Changing a minibinder against an ABM domain-containing protein

An arginine on a helix of the target, an ABM domain-containing protein from Pseudomonadota, is the landmark of this site. Its charged tip can form salt bridges and hydrogen bonds, while its long stem offers a surface for packing. Facing it is a helical minibinder of 73 residues. All structures and binding outcomes here are computed predictions, not laboratory measurements.

Target sequence: MTGGALRASPAAPTYRLRNYNMANNLKTVAIFVARPGKAAELQALLSGMIAPSRAEAGNLRYDLWQDQTDPSRFVLDELYTDGEAVAAHRATPHFQAYASVINDLAERTAVTLNPVAVA

Starting binder: MTLKEFARQRYREYLGNVSELTIAAFSIVAKQVKDPEEFMKVFRNHFMEENAKDIDKAVEASLRIFLEVKAAE

A model of the two together, with the target as the first chain:
């Protein structure tokens, strides 16, 4: 319908702009389930990662989510410009500090993903 | 030969295939770190994030390459 309010549009430029960085971007999704009694500590640890991670040159997104029904489950939704940016993130002092304690607080599952069809 | 090219060759020899992310991580961390124990800690965390099937073997190979690099400096 009127999504074409701009039909003037040859949307090609917008489409191409979205594609120019996406081919190299890497996504990490990490799911955490707090160990019994550790949900508040886990949330504090993960919250402390947000500002320093977002300040990294290659970080495009670093968002913390909590499961709607299970308050012990959290998800980090991360996006990086490329593999060099992911590697740099893992080498930072804030990542290493987090890594040193995360297994005491939670069970963690993570995947690192290539784009297939992303906006 | 660049550090990445060297690392890629040695990883292929010691472990077989590794991701380009591992090669990138090696290039960054080997430049930042002098202490082998610090290097091992960072790389244990890296391989944990990568869901490596045998983290001990992967860290051992990484350390071996790191020491080869440091000996050549």
């Amino acid at each position: 319908m009127t999504g074409g309010a701009l039909r003037a549009s040859p949307a090609a430029p917008t489409y191409r702009l979205r594609n120019y960085n996406m081919a190299n971007n890497l996504k990490t999704v990490a799911i955490f389930v707090a160990r019994p009694g550790k949900a508040a500590e886990l949330q504090a640890l993960l919250s402390g990662m947000i500002a320093p991670s977002r300040a990294e040159a290659g970080n495009l997104r670093y968002d913390l989510w909590q499961d709607q029904t299970d308050p012990s489950r959290f998800v980090l939704d991360e996006l990086y410009t490329d593999g060099e940016a992911v590697a740099a993130h893992r080498a930072t002092p804030h990542f290493q500090a987090y890594a040193s304690v995360i297994n005491d607080l939670a069970e963690r599952t993570a995947v690192t993903l290539n784009p297939v069809a992303v906006a | 030969m660049t550090l990445k090219e060297f690392a890629r060759q040695r990883y292929r020899e010691y472990l077989g295939n590794v991701s380009e992310l591992t090669i990138a991580a090696f290039s960054i961390v080997a430049k930042q770190v002098k202490d082998p124990e610090e290097f091992m800690k960072v790389f244990r965390n890296h391989f944990m994030e990568e869901n490596a099937k045998d983290i001990d073997k992967a860290v051992e190979a990484s350390l071996r390459i790191f020491l080869e690099v440091k000996a050549a400096e």

That arginine is target Arg90, and the binder's third helix meets it with His46, Glu49 and Glu50. The binder's second helix lies against the target stretch from Gly83 to Ala88. Each round makes a change to the reference, the best binder so far, and only an improvement is carried forward.

Round 1 tries Gln32Ile in the second helix, where the glutamine only grazes target Ala91. The likely effect is that binding gets neither stronger nor weaker. The isoleucine finds no steady partner, and binder Leu21 and Ile28 lose some packing, so this position seems to offer little to a hydrophobic side chain. Gln32 stays.

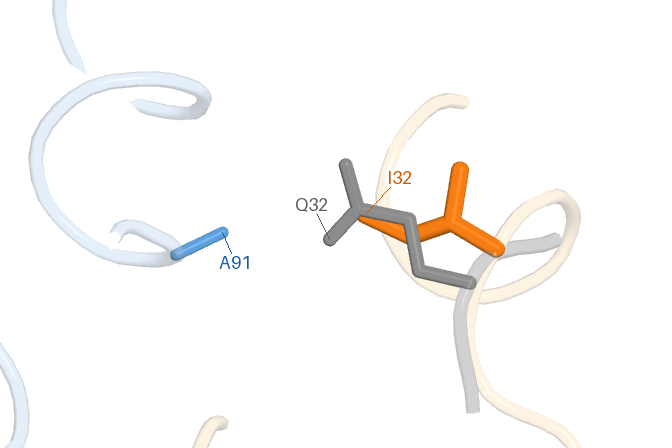
Gln32Ile beside target Ala91, with the old side chain in gray, the new one in orange and the target in blue. Here and below, any dashes link polar atoms that lie close in one sampled model; the description keeps to bonds found in a majority of the models.

Round 2, Glu50Gln, neutralizes a glutamate that forms a salt bridge with target Arg90. The predicted outcome is a loss of binding. The variant cannot be placed reliably on the target, so its contacts are unknown, but the charge may help seat this version of the binder. Glu50 stays.

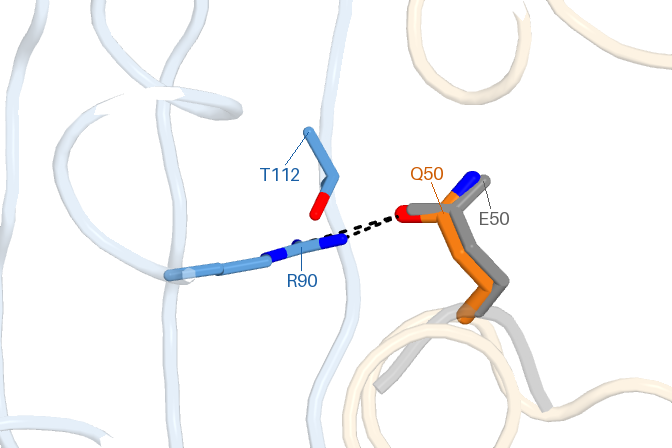
Glu50Gln with target Arg90 and Thr112.

Round 3 makes Val42Ile in the third helix, where the valine rests against target Gln96. The prediction: a better binder. Isoleucine touches the same residue, so the contacts do not explain the gain, though its extra carbon may give a snugger fit. Ile42 enters the reference.

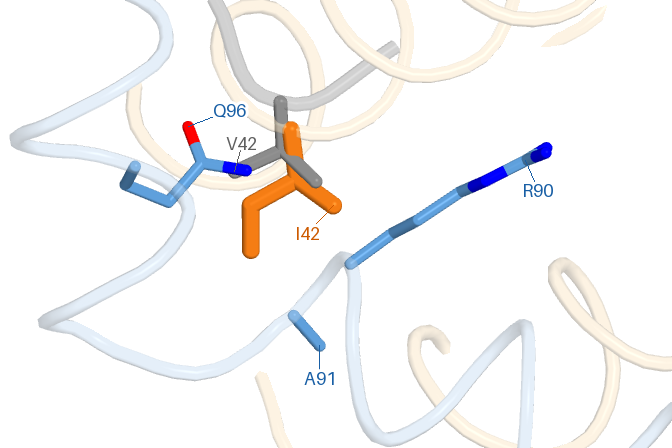
Val42Ile with target Arg90, Ala91 and Gln96.

Round 4 tries Ala25Phe in the second helix, where the alanine hardly reaches target Ala87. On this prediction, the change would make binding stronger. The ring lies against target Ala87, Arg90 and Ala91. Covering these methyl groups and the arginine probably outweighs the packing that binder Ala24 and Ile28 lose against target Glu84. Phe25 is kept.

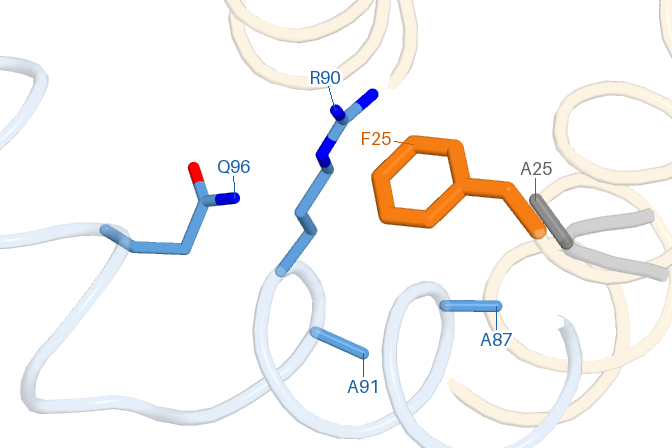
Ala25Phe with target Ala87, Arg90 and Ala91.

Round 5, Leu21Arg, replaces a second-helix leucine that sits against target Val86 and Ala87. The likely effect is that binding stays about the same. The arginine contacts target Gly83, Val86 and Thr112 but brings its positive charge near target Arg90, so packing and repulsion may cancel. Leu21 stays.

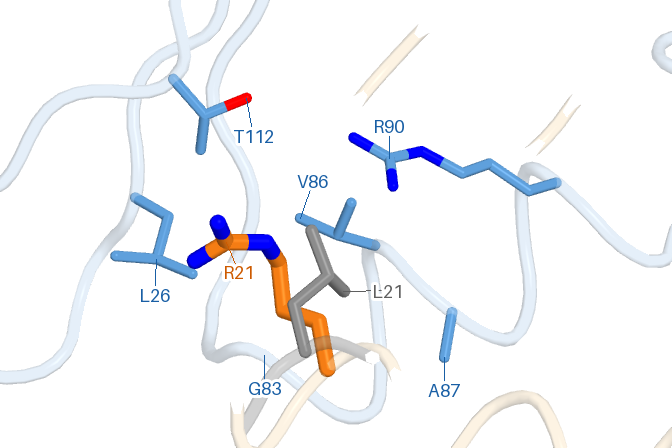
Leu21Arg with target Gly83, Val86, Ala87, Arg90 and Thr112.

Round 6 makes Asn51Phe in a binder loop, where the asparagine hydrogen-bonds to the backbone of target Ala110. The predicted outcome is a large loss of binding. The ring touches target Thr109 and Ala110 but cannot make that bond. A bulky nonpolar group may suit neither this loop nor the polar backbone opposite it. Asn51 stays.

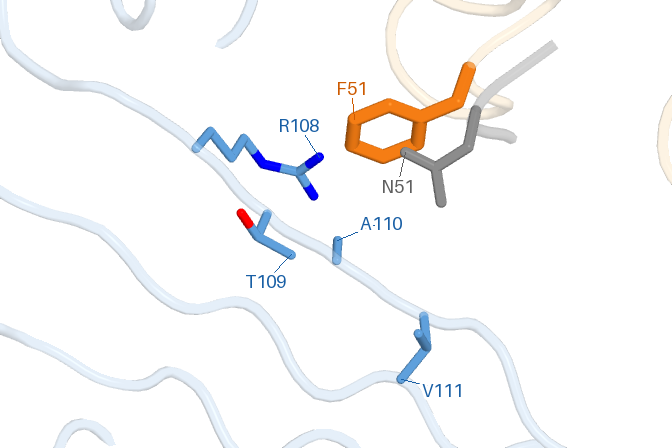
Asn51Phe with target Arg108, Thr109, Ala110 and Val111.

Round 7 repeats Glu50Gln, now alongside Ile42 and Phe25, with the glutamate still paired with target Arg90. The prediction: a worse binder. Glutamine hydrogen-bonds to the arginine, but in this setting a neutral bond apparently falls short of the salt bridge. The reference is unchanged.

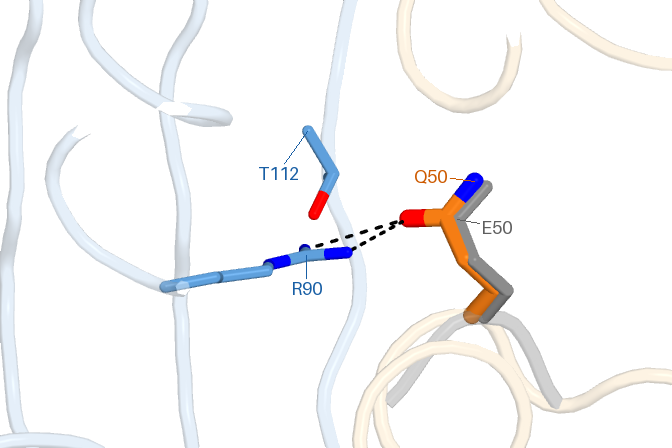
Glu50Gln with target Arg90 and Thr112.

Round 8 tries Glu49Tyr in the third helix. The glutamate lies against target Arg90, Phe95 and Arg108, forming a salt bridge with the last. On this prediction, the change would make binding stronger. Tyrosine keeps those neighbors, adds packing and a hydrogen bond with target Tyr98, and bonds through its own backbone to Arg108. A ring with a polar tip seems well matched to this mix of aromatic and charged residues.

The gain comes even though binder His46 loses its hydrogen bond to target Arg90, and binder Asn51 its bond to target Ala110. This suggests that the missing bond alone does not explain round 6. Tyr49 enters the reference.

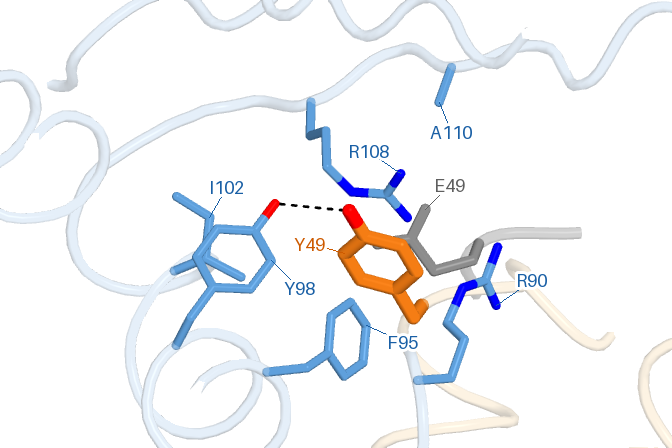
Glu49Tyr with target Arg90, Phe95, Tyr98 and Arg108.

Round 9, Tyr49Trp, enlarges the ring that sits among target Arg90, Phe95, Tyr98 and Arg108. The likely effect is that binding gets much weaker. Tryptophan also reaches target Ala99 and Ile102, but the tyrosine's hydrogen bonds disappear, as does the one from binder Asn45 to target Gln96. The larger ring may push the helix out of position despite touching more of the target. Tyr49 stays.

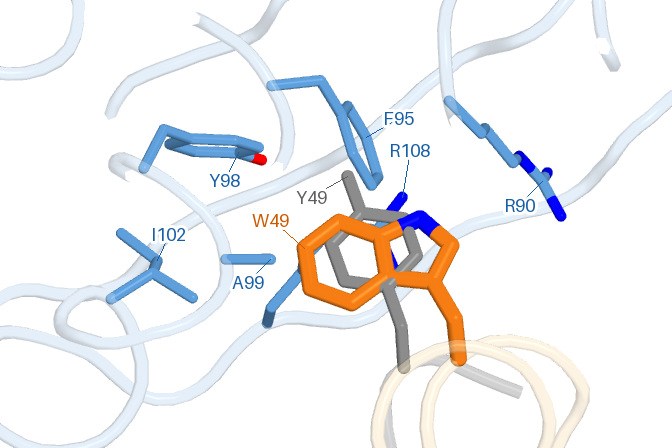
Tyr49Trp with target Arg90, Phe95, Tyr98, Ala99, Ile102 and Arg108.

Round 10 makes Leu21Ala, shortening the side chain that covers target Val86 and Ala87. The predicted outcome is a loss of binding. Alanine makes no lasting contact with the target. Since arginine is tolerated here, the position probably needs enough length to reach Val86. Leu21 stays.

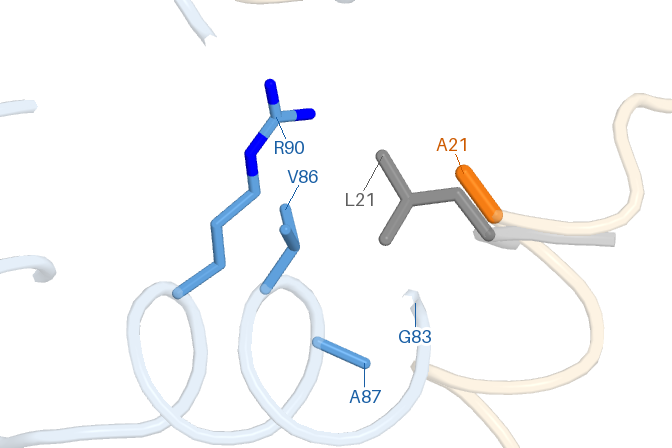
Leu21Ala with target Gly83, Val86, Ala87 and Arg90.

Round 11 tries Asn45Tyr in the third helix, where the asparagine hydrogen-bonds to target Gln96. The prediction: a far worse binder. No dependable arrangement of the complex emerges, so it is only a guess that the ring is too large for the space the small amide occupies. Asn45 stays.

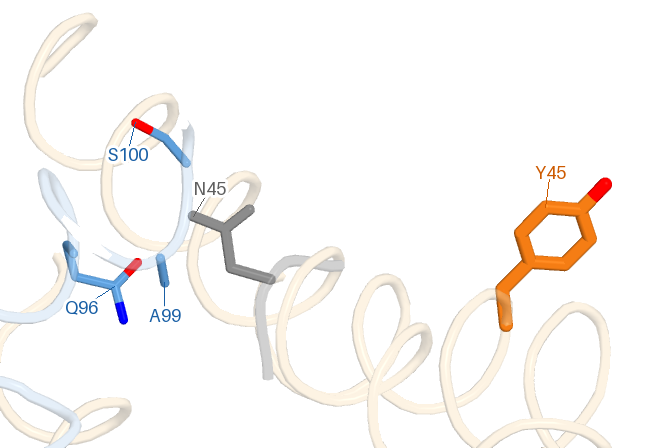
Asn45Tyr, laid onto the earlier design's pose, with target Gln96, Ala99 and Ser100.

Round 12, Tyr49Phe, removes the hydroxyl from the residue that hydrogen-bonds to target Tyr98 and Arg108. On this prediction, the change would make binding weaker. Phenylalanine nestles among target Phe95, Tyr98, Ala99, Ile102 and Arg108, but the hydrogen bonds and the Arg90 contact are gone. The hydroxyl probably both bonds to the target and positions the ring. Tyr49 stays.

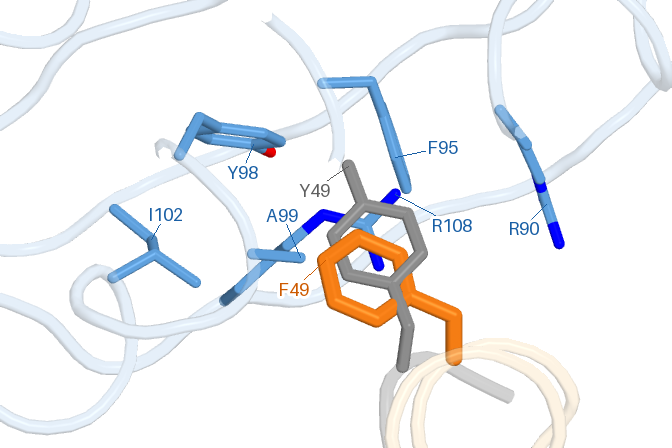
Tyr49Phe with target Arg90, Phe95, Tyr98 and Arg108.

Round 13 makes Phe25His, exchanging the ring that now rests on target Arg90 and Ala91. The likely effect is that binding gets neither stronger nor weaker. Histidine keeps that packing and hydrogen-bonds to the backbone of target Ala87, while binder Asn45 gains a bond to the backbone of target Gln96. Either ring seems to serve, and the new bonds may merely repay the cost of taking polar groups out of water. Phe25 stays.

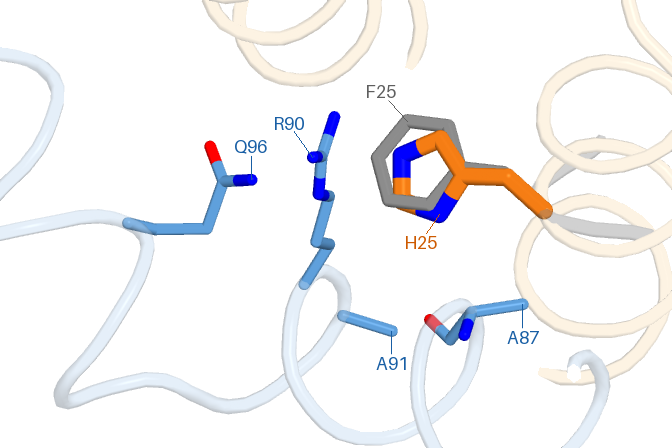
Phe25His with target Ala87, Arg90, Ala91 and Gln96.

Round 14 tries Ala24Leu in the second helix, where the alanine just brushes target Glu84 and Ala87. The predicted outcome is a gain in binding. Leucine settles against target Gly83 and Glu84, plausibly filling the room that glycine leaves by having no side chain. Leu24 enters the reference.

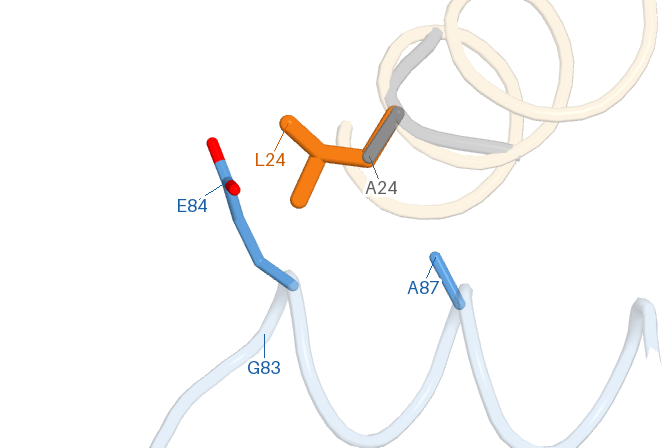
Ala24Leu with target Gly83, Glu84 and Ala87.

Round 15 returns to Glu50Gln, with Tyr49 and Leu24 now present and the salt bridge to target Arg90 intact. The prediction: no real change in binding. Glutamine makes only glancing contact with target Arg90 and Arg108. The contrast with rounds 2 and 7 suggests that an interface with more support elsewhere depends less on this charge. Glu50 stays.

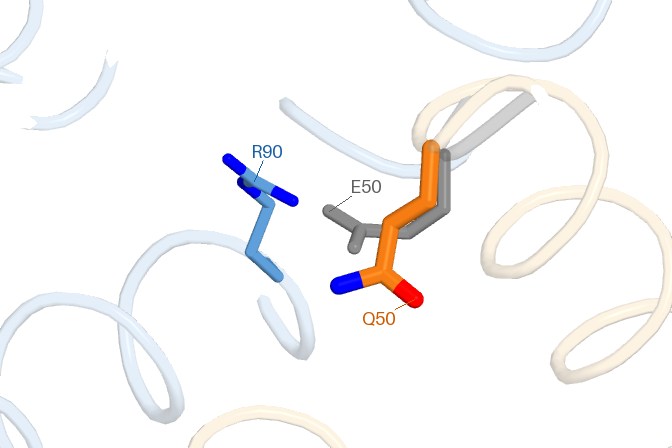
Glu50Gln with target Arg90.

Round 16, Leu24Arg, puts a positive charge where the leucine meets target Gly83 and Glu84. On this prediction, binding would be no different. Arginine preserves the packing and adds a salt bridge to Glu84. Reach seems to matter more than charge here, perhaps because water competes for the charged groups. Leu24 stays.

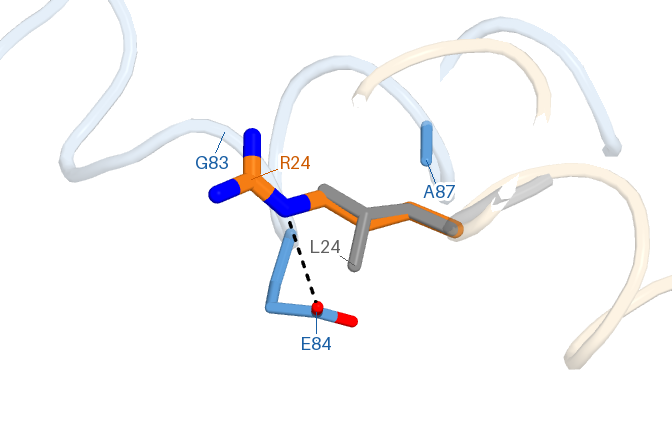
Leu24Arg with target Gly83, Glu84 and Ala87.

Round 17 makes Tyr49Glu, restoring the starting residue where tyrosine now contacts target Arg90, Phe95, Tyr98, Ile102 and Arg108. The likely effect is that binding gets weaker. The salt bridge to Arg108 returns, and binder His46 and Leu21 gain contacts with Arg90, but the glutamate touches neither Tyr98 nor Ile102. As in round 8, charge pairing appears to be worth less here than the tyrosine's fit. Tyr49 stays.

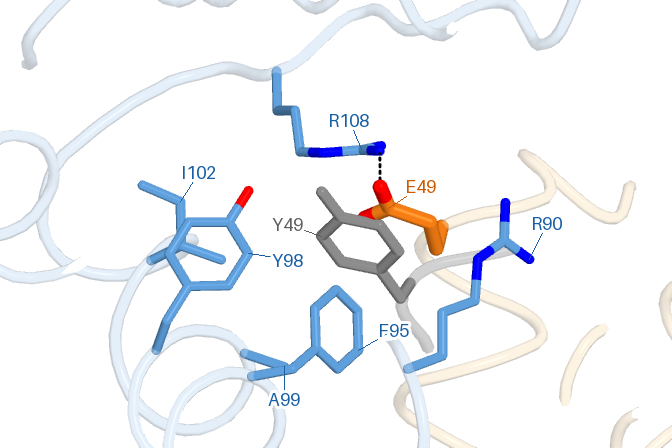
Tyr49Glu with target Arg90, Phe95, Tyr98, Ile102 and Arg108.

The best design overall is the reference from round 14, Ala24Leu/Ala25Phe/Val42Ile/Glu49Tyr. It is predicted to bind far better than the starting design, and its interface is modelled with confidence.

Final binder: MTLKEFARQRYREYLGNVSELTILFFSIVAKQVKDPEEFMKIFRNHFMYENAKDIDKAVEASLRIFLEVKAAE

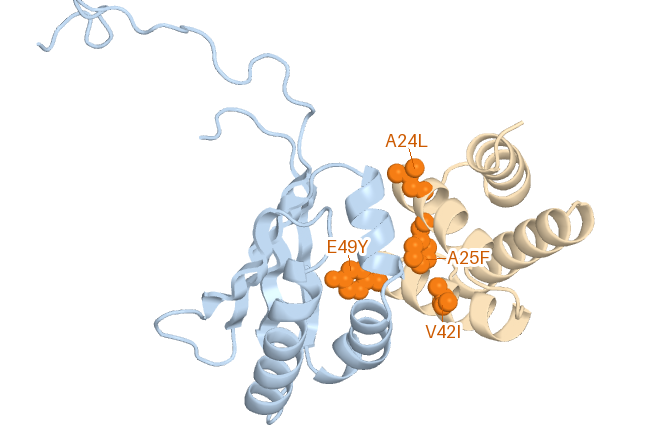
The whole final complex, with the target in pale blue, the binder in pale orange and the side chains that differ from the start as orange spheres.

Against this target, the predictions favor tyrosine at binder position 49, where it packs among target Arg90, Phe95, Tyr98, Ile102 and Arg108 and hydrogen-bonds to Tyr98. Along the same binder helix, they favor isoleucine at 42 and the small polar asparagine at 45, both facing target Gln96. Glutamate at 50 pairs with target Arg90, although its charge matters less in the final design. Binder Lys4 pairs with target Glu84 and binder Ile28 covers target Ala87 and Ala88, but neither position is tested.

On the binder's second helix, the predictions favor side chains large enough to reach the target: a long one such as leucine or arginine at 21 and 24, and a ring such as phenylalanine or histidine at 25. Added charges or hydrogen bonds there bring no clear computed benefit. The predictions argue against alanine at these three positions, against tyrosine at 45 or phenylalanine at 51, and against trading Tyr49 for glutamate, phenylalanine or, above all, tryptophan.